Student: One glutamate in a target loop meets a whole stretch of the starting nanobody's CDR2. What are these proteins?

Tutor: The target is an AsnC/Lrp transcription regulator ligand binding domain-containing protein from an unclassified Methanothrix, possibly just one domain of it.

Target: MLLPVGEKYMVIGLTMIKVRPGYERSAYSDLQKRPEVRDVYRLFGEYNFFLVMQAEGKGKFNQILKEIKDEELVIKTGPVMLTKDNDFANVAAAKTEHAVAIG

Starting nanobody: QVQLQESGGGLVQAGGSLRLSCAASGRTFSVLLMGWFRQAPGKEREFVAAVGMIKGKTYYADSVKGRFTISRDNAKNTVFLQMNSLKPEDTAVYYCAGRTGFFPSFRAEAFDYWGKGTQVTVSS

Predicted complex (target, then binder):
């Protein structure tokens, strides 16, 4: 399904990251400031954060993912899940469903 | 609070070299990335180079790759910019900058601490 003319064509991807112990609070705050990061959810266990990221096209998304992997505070990243031919409305609907369930 | 102090600027002929130093003091443990910006008269500040203070990864603007090398001495909280094969277009005030933020952004707005700057002038 193609987006209407006038909207940007976005790739949406999901991944997890683990950051250096002691930096979780600052990482959480900073991640939320990135325009490419739509949502950040705190996790317990092997990873610290679940990220919902967006970018104009696969190339830009892969560049952003590489930048995250290279960040000083990032110890490792988890598997990446891309949604095919995403638009903003599909991501918003999924986010709304998850947000209602959480509260 | 972090204070940054540049040194090593000056006048040099085209083709020459200079080495800039930036010493950081204060709460330096909070600085995740240190680097250099430059500003020529009438132009916006532009990113030159940066190095990560934990992993040591280096980053360079395309215009300086192969000519400039950034390095660090963690024991002294100091970063260096070795500038080789200098050109008249490298003439600018060079600013040391430090960032505490998580994601790499090489826009000036993402850097929290700034030095006073040191003049580099490359003559023909």
């Amino acid at each position: 399904m193609l987006l209407p003319v006038g909207e940007k064509y976005m790739v949406i991807g999901l991944t997890m990251i683990k950051v250096r112990p002691g930096y979780e609070r600052s990482a959480y705050s900073d991640l939320q400031k990135r325009p490419e990061v739509r949502d950040v959810y705190r996790l317990f266990g092997e990873y610290n954060f679940f990220l919902v990221m967006q970018a104009e096209g696969k190339g830009k998304f892969n560049q952003i993912l590489k930048e995250i992997k290279d960040e000083e505070l990032v110890i490792k990243t988890g598997p990446v899940m891309l949604t095919k031919d995403n638009d903003f409305a599909n991501v918003a609907a999924a986010k709304t469903e998850h947000a209602v369930a959480i509260g | 609070q972090v204070q940054l102090q540049e040194s090593g600027g000056g006048l040099v002929q085209a083709g020459g070299s200079l080495r800039l130093s930036c010493a950081a003091s204060g709460r330096t443990f909070s600085v995740l990335l240190m680097g250099w910006f430059r500003q020529a008269p009438g132009k916006e500040r532009e990113f030159v180079a940066a190095v990560g203070m934990i992993k040591g990864k280096t980053y360079y603007a395309d215009s300086v790759k192969g000519r400039f090398t950034i390095s660090r001495d963690n024991a002294k909280n100091t970063v260096f910019l070795q500038m080789n094969s200098l050109k008249p277009e490298d003439t600018a005030v060079y600013y040391c900058a430090g960032r505490t933020g998580f994601f790499p952004s090489f826009r000036a707005e993402a850097f929290d601490y700034w030095g006073k700057g040191t003049q580099v002038t490359v003559s023909s």

Numbering is sequential along each chain, without an antibody scheme. Every structure and binding verdict here comes from computation, not experiment.

That glutamate is target E72, hydrogen-bonded through backbone contacts with binder M53, I54 and K55. In CDR3, binder F102 lies against target A27, L31, L73 and V74. Each variant is compared with the parent sequence, the best design so far.

Student: What does K55Q+P104R do, in CDR2 and CDR3?

Tutor: It ranks better and becomes the parent sequence. Binder K55 hydrogen-bonds to the backbone of target K69, E71 and V74, whereas Q55 bonds to target R20, keeping the backbone link to E72. Binder P104 rests on target E71, while R104 only grazes R34 and E71. The pose shifts, and neither replacement can be credited alone.

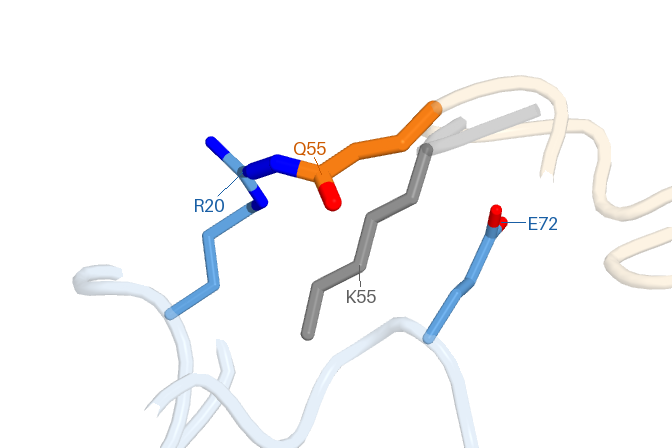
K55Q near target R20 and E72, with the old side chain gray, the new one orange and target residues blue. Only one of the repeated predictions is pictured each time, with dashes for its possible hydrogen bonds; a bond that most other predictions lack is treated as absent in the text.

Student: And F103Y, in CDR3?

Tutor: That ranks far worse. Binder F103 now nestles among target I17, A27, L31, I68, L73 and V74, and the tyrosine variant has no reliable pose. A hydroxyl may be hard to bury there in this arrangement.

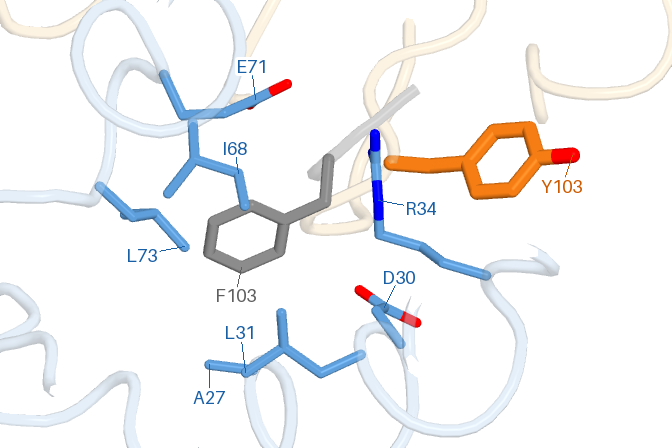
F103Y near target A27, L31, R34 and I68.

Student: What about G52A+I54M+R99N+F102W, across CDR2 and CDR3?

Tutor: Far worse, with no dependable pose. In the parent sequence, G52 brushes target E72, I54 lies against target Y23 and E72, R99 pairs with target E71, and F102 contacts target Y23 and L73. Added bulk or the lost charge could be responsible.

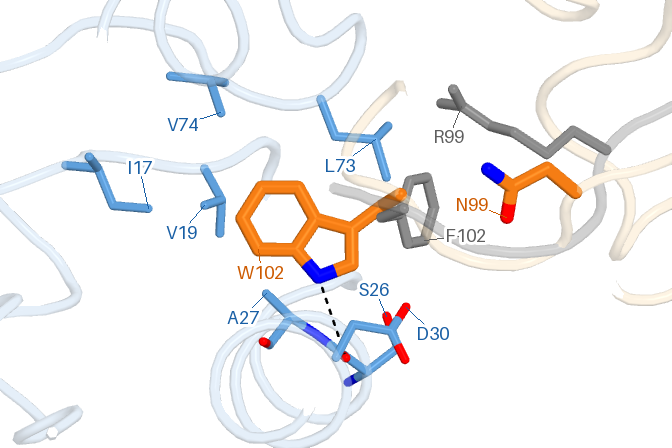
F102W and R99N, with target V19, A27, D30 and L73.

Student: How does L32N+G52Y fare, in CDR1 and CDR2?

Tutor: It ranks far worse, and its placement is uncertain. Both original residues only skim target E72, so lost contacts explain little. Swapping tiny glycine for tyrosine might crowd the loop.

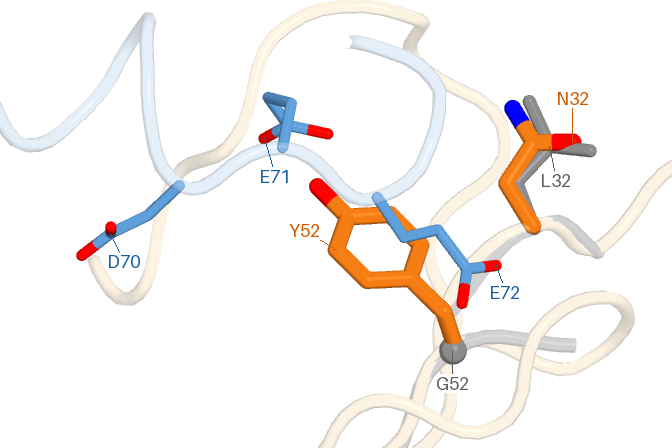
G52Y and L32N, overlaid near target D70, E71 and E72.

Student: And V31I, in CDR1?

Tutor: It ranks about the same, so the parent sequence stays. Neither side chain makes lasting contact with the target.

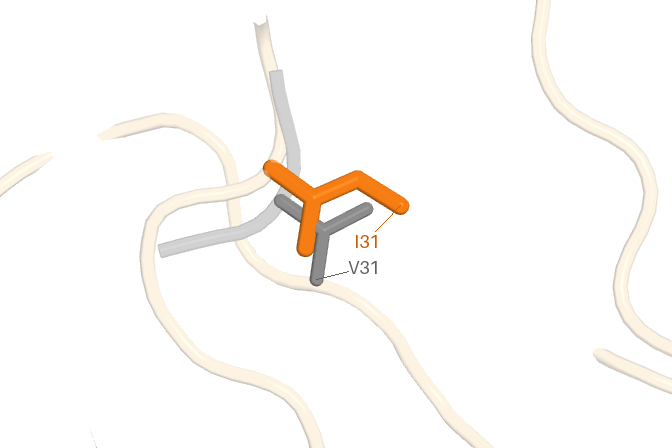
V31I, with no target residue close enough to draw.

Student: What happens with K57F+F103Y?

Tutor: The pair ranks far worse and yields no trustworthy pose. Binder K57, in CDR2, hydrogen-bonds to the backbone of target D70, which a phenyl ring cannot do. But F103Y alone already does comparable harm, so the effect of K57F is unclear.

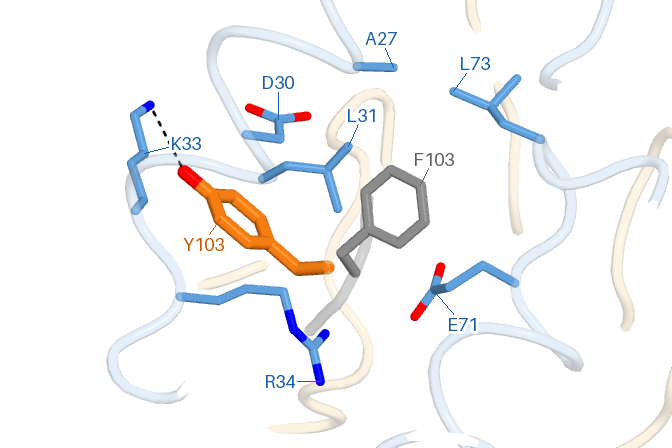
F103Y near target L31, R34 and E71.

Student: What about F111Y, late in CDR3?

Tutor: It ranks better and is carried forward. Neither ring steadily touches the target. Elsewhere, binder I54 gains contact with target L73 and K57 with target D70, while binder R99 loses its salt bridge to E71. An indirect effect on loop shape is possible, but the contacts don't settle it.

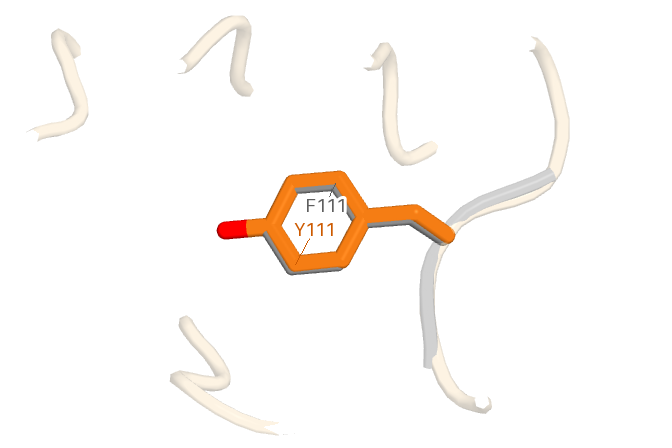
F111Y in overlaid binders, with no target residue close enough to draw.

Student: And G52L+I54L+Y59V+G101D, in CDR2 and CDR3?

Tutor: This variant ranks far worse, without a reliable pose. Binder I54 sits against target Y23 and L73, and Y59 bonds to the target backbone at D70 and E72, which valine's side chain cannot do. Both glycines touch only lightly, but leucine adds bulk near target E72 and aspartate brings like charge toward target D30. Any of these might matter.

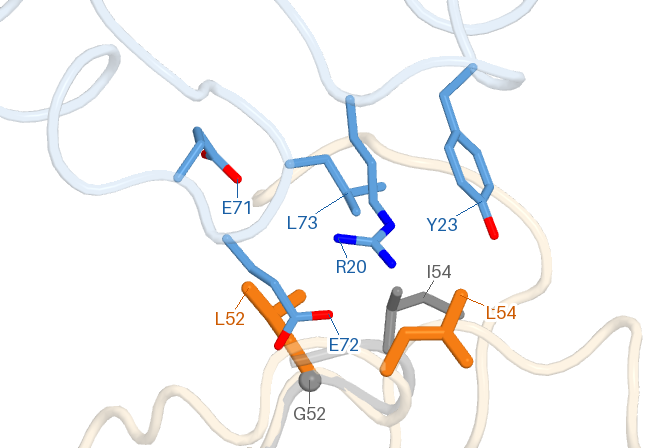
I54L and G52L, overlaid near target Y23, E72 and L73.

Student: How does F103Y do in the current parent sequence?

Tutor: Again it ranks far worse. Binder F103 now lies against target D30, L31, R34 and E71. Despite these more polar neighbours, tyrosine gives no convincing pose, so a buried hydroxyl may not be the whole explanation.

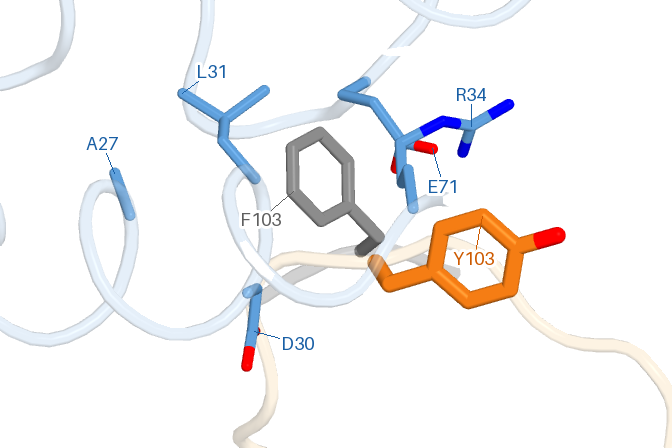
F103Y near target D30, L31, R34 and E71.

Student: What about L32M+Q55R+K57H+F102Y, spanning all the CDRs?

Tutor: It ranks far worse and cannot be placed with confidence. In the parent sequence, L32 touches target Y23, Q55 meets target E72, K57 forms a salt bridge with target D70, and F102 sits among target V19, A27, L73 and V74. Mostly neutral histidine could weaken that bridge, or the hydroxyl could disturb the nonpolar patch.

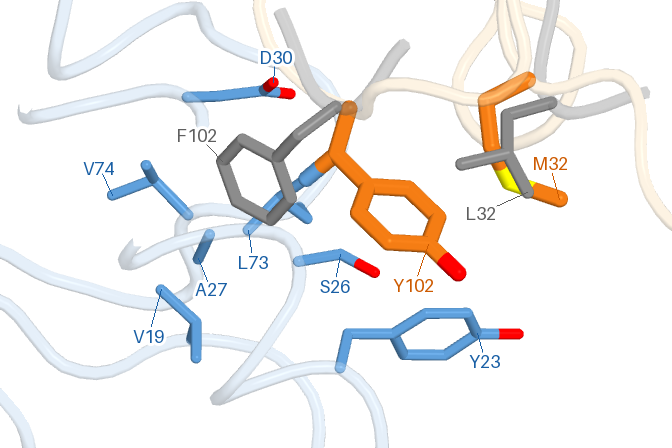
F102Y and L32M, with target V19, Y23, A27 and L73.

Student: And R104P, restoring the original proline?

Tutor: Far worse. By now binder R104 forms salt bridges with target D70 and E71 and bonds to the backbone of E67. Proline merely rests on E71. This single replacement suggests that a long, positive side chain suits the acidic end of that target helix.

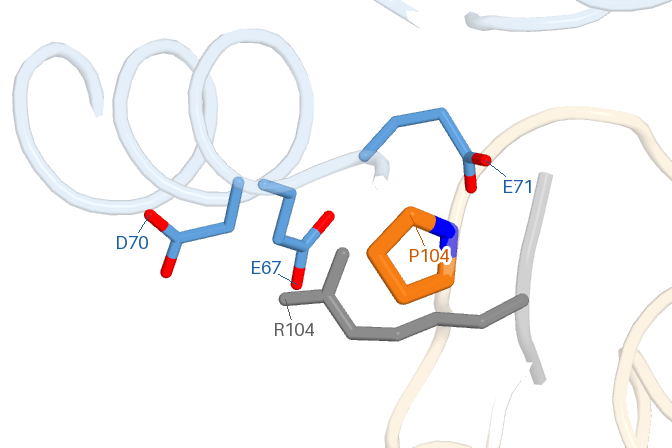
R104P near target E67, D70 and E71.

Student: What does F29W+V31I+Q55K+F103Y do?

Tutor: It ranks far better and becomes the parent sequence. In CDR1, binder W29 makes a backbone hydrogen bond with target Y23, where F29 has no steady contact, and I31 stays clear of the target. Unlike Q55, K55 bonds to the backbone of target K69, E71 and V74. Binder Y103 keeps phenylalanine's contacts with target L31, R34 and E71 and adds a bond to the L31 backbone.

Since F103Y alone ranks far worse, its effect evidently depends on its companions. Perhaps the lysine steadies a pose that accommodates the hydroxyl, but no variant isolates the source of the gain.

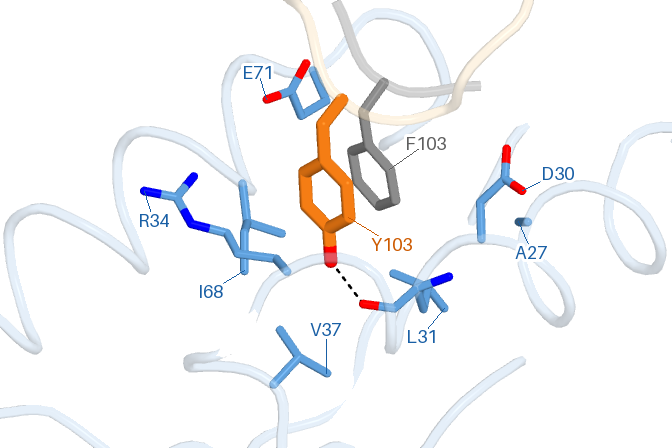
F103Y near target L31, R34, V37 and E71.

Student: And K55D+F102Y?

Tutor: That ranks far worse, with no credible pose. Aspartate at binder 55 would face the target backbone oxygens that lysine bonds to, and tyrosine at 102 brings a hydroxyl toward target A27, L31, L73 and V74. Either could be costly.

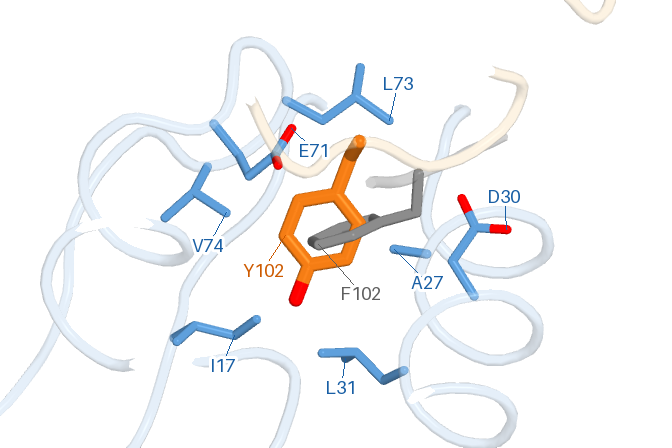
F102Y near target A27, L31, L73 and V74.

Student: How about T100N+F102L, both in CDR3?

Tutor: The ranking is far worse and the pose unresolved. Binder T100 only grazes target D30, whereas F102 covers the nonpolar patch. I suspect leucine fills it less well, though the asparagine may contribute.

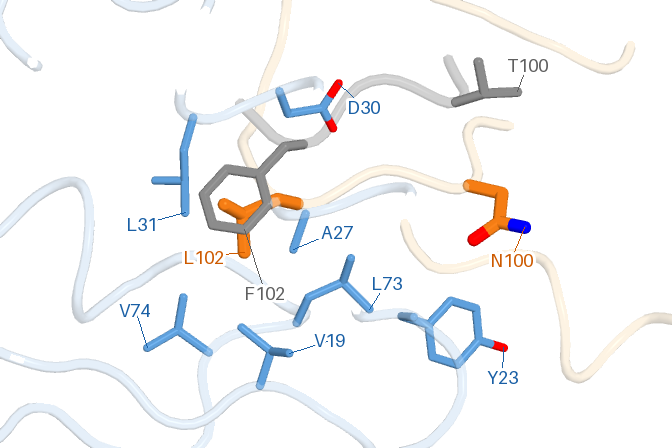
F102L and T100N, with target A27, D30, L31 and L73.

Student: And F102M alone?

Tutor: It ranks far worse. Binder M102 retains contact with target A27, D30, L31 and E71 but loses L73 and V74. Binder W29 and Y103 also lose their bonds to target Y23 and L31. A greasy but flexible chain seems a poor substitute for the ring.

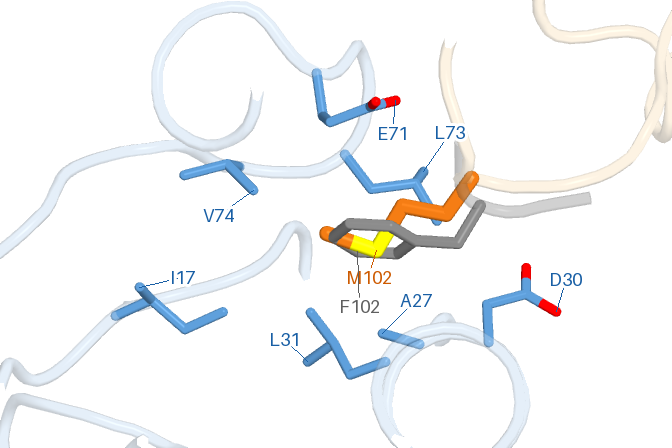
F102M near target A27, L31, L73 and V74.

Student: What about K55R?

Tutor: It ranks far worse, leaving no reliable pose despite keeping the charge. Lysine's compact tip fits among the backbone oxygens of target K69, E71 and V74, and arginine's broad, flat group probably cannot copy that geometry.

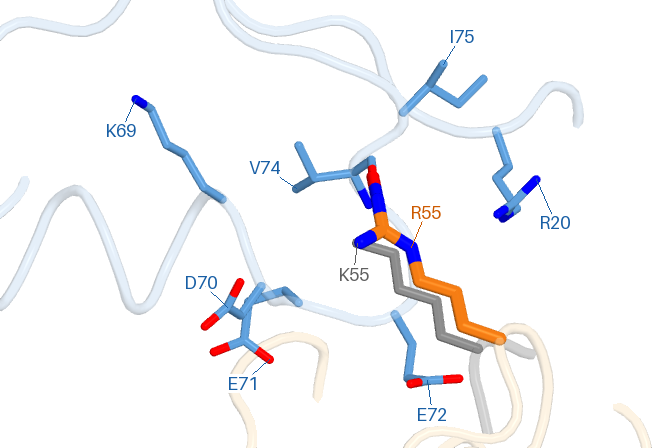
K55R near target K69, E71, E72 and V74.

Student: And F102H?

Tutor: This ranks far worse, and the pose is again uncertain. Histidine is aromatic, but smaller and more polar than phenylalanine, which likely suits target A27, L31, L73 and V74 poorly.

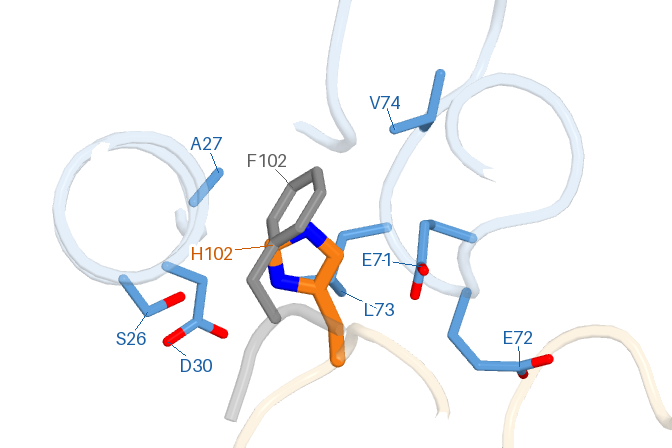
F102H near target A27, D30, L73 and V74.

Student: Which design comes out best overall?

Tutor: The one carrying F29W+V31I+F103Y+P104R+F111Y, with K55 restored. It ranks far better than the start, and its interface is predicted with confidence.

Final nanobody: QVQLQESGGGLVQAGGSLRLSCAASGRTWSILLMGWFRQAPGKEREFVAAVGMIKGKTYYADSVKGRFTISRDNAKNTVFLQMNSLKPEDTAVYYCAGRTGFYRSFRAEAYDYWGKGTQVTVSS

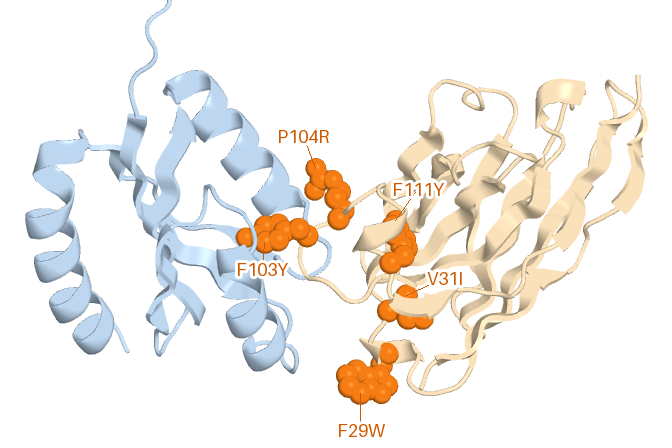
The final complex, target pale blue and binder pale orange, with side chains that differ from the start as orange spheres.

Student: So what does this target want from a binder?

Tutor: The predictions favor phenylalanine at binder 102, covering target A27, L31, L73 and V74. They favor backbone hydrogen bonding between binder residues 53 to 55 and target E72, with lysine at 55 reaching the surrounding backbone, although glutamine is workable in earlier parent sequences. Positive side chains suit the acidic edge, with binder R104 beside target E67 and E71, and K57 beside D70. Tyrosine at binder 103 is favored only in combination with W29, I31 and K55, and Y111 appears to help indirectly.

The predictions argue against methionine or histidine at binder 102, arginine at 55 and proline at 104. Other replacements at 102, aspartate at 55 and anything larger than glycine at 52 also look risky, though that evidence comes only from combined replacements.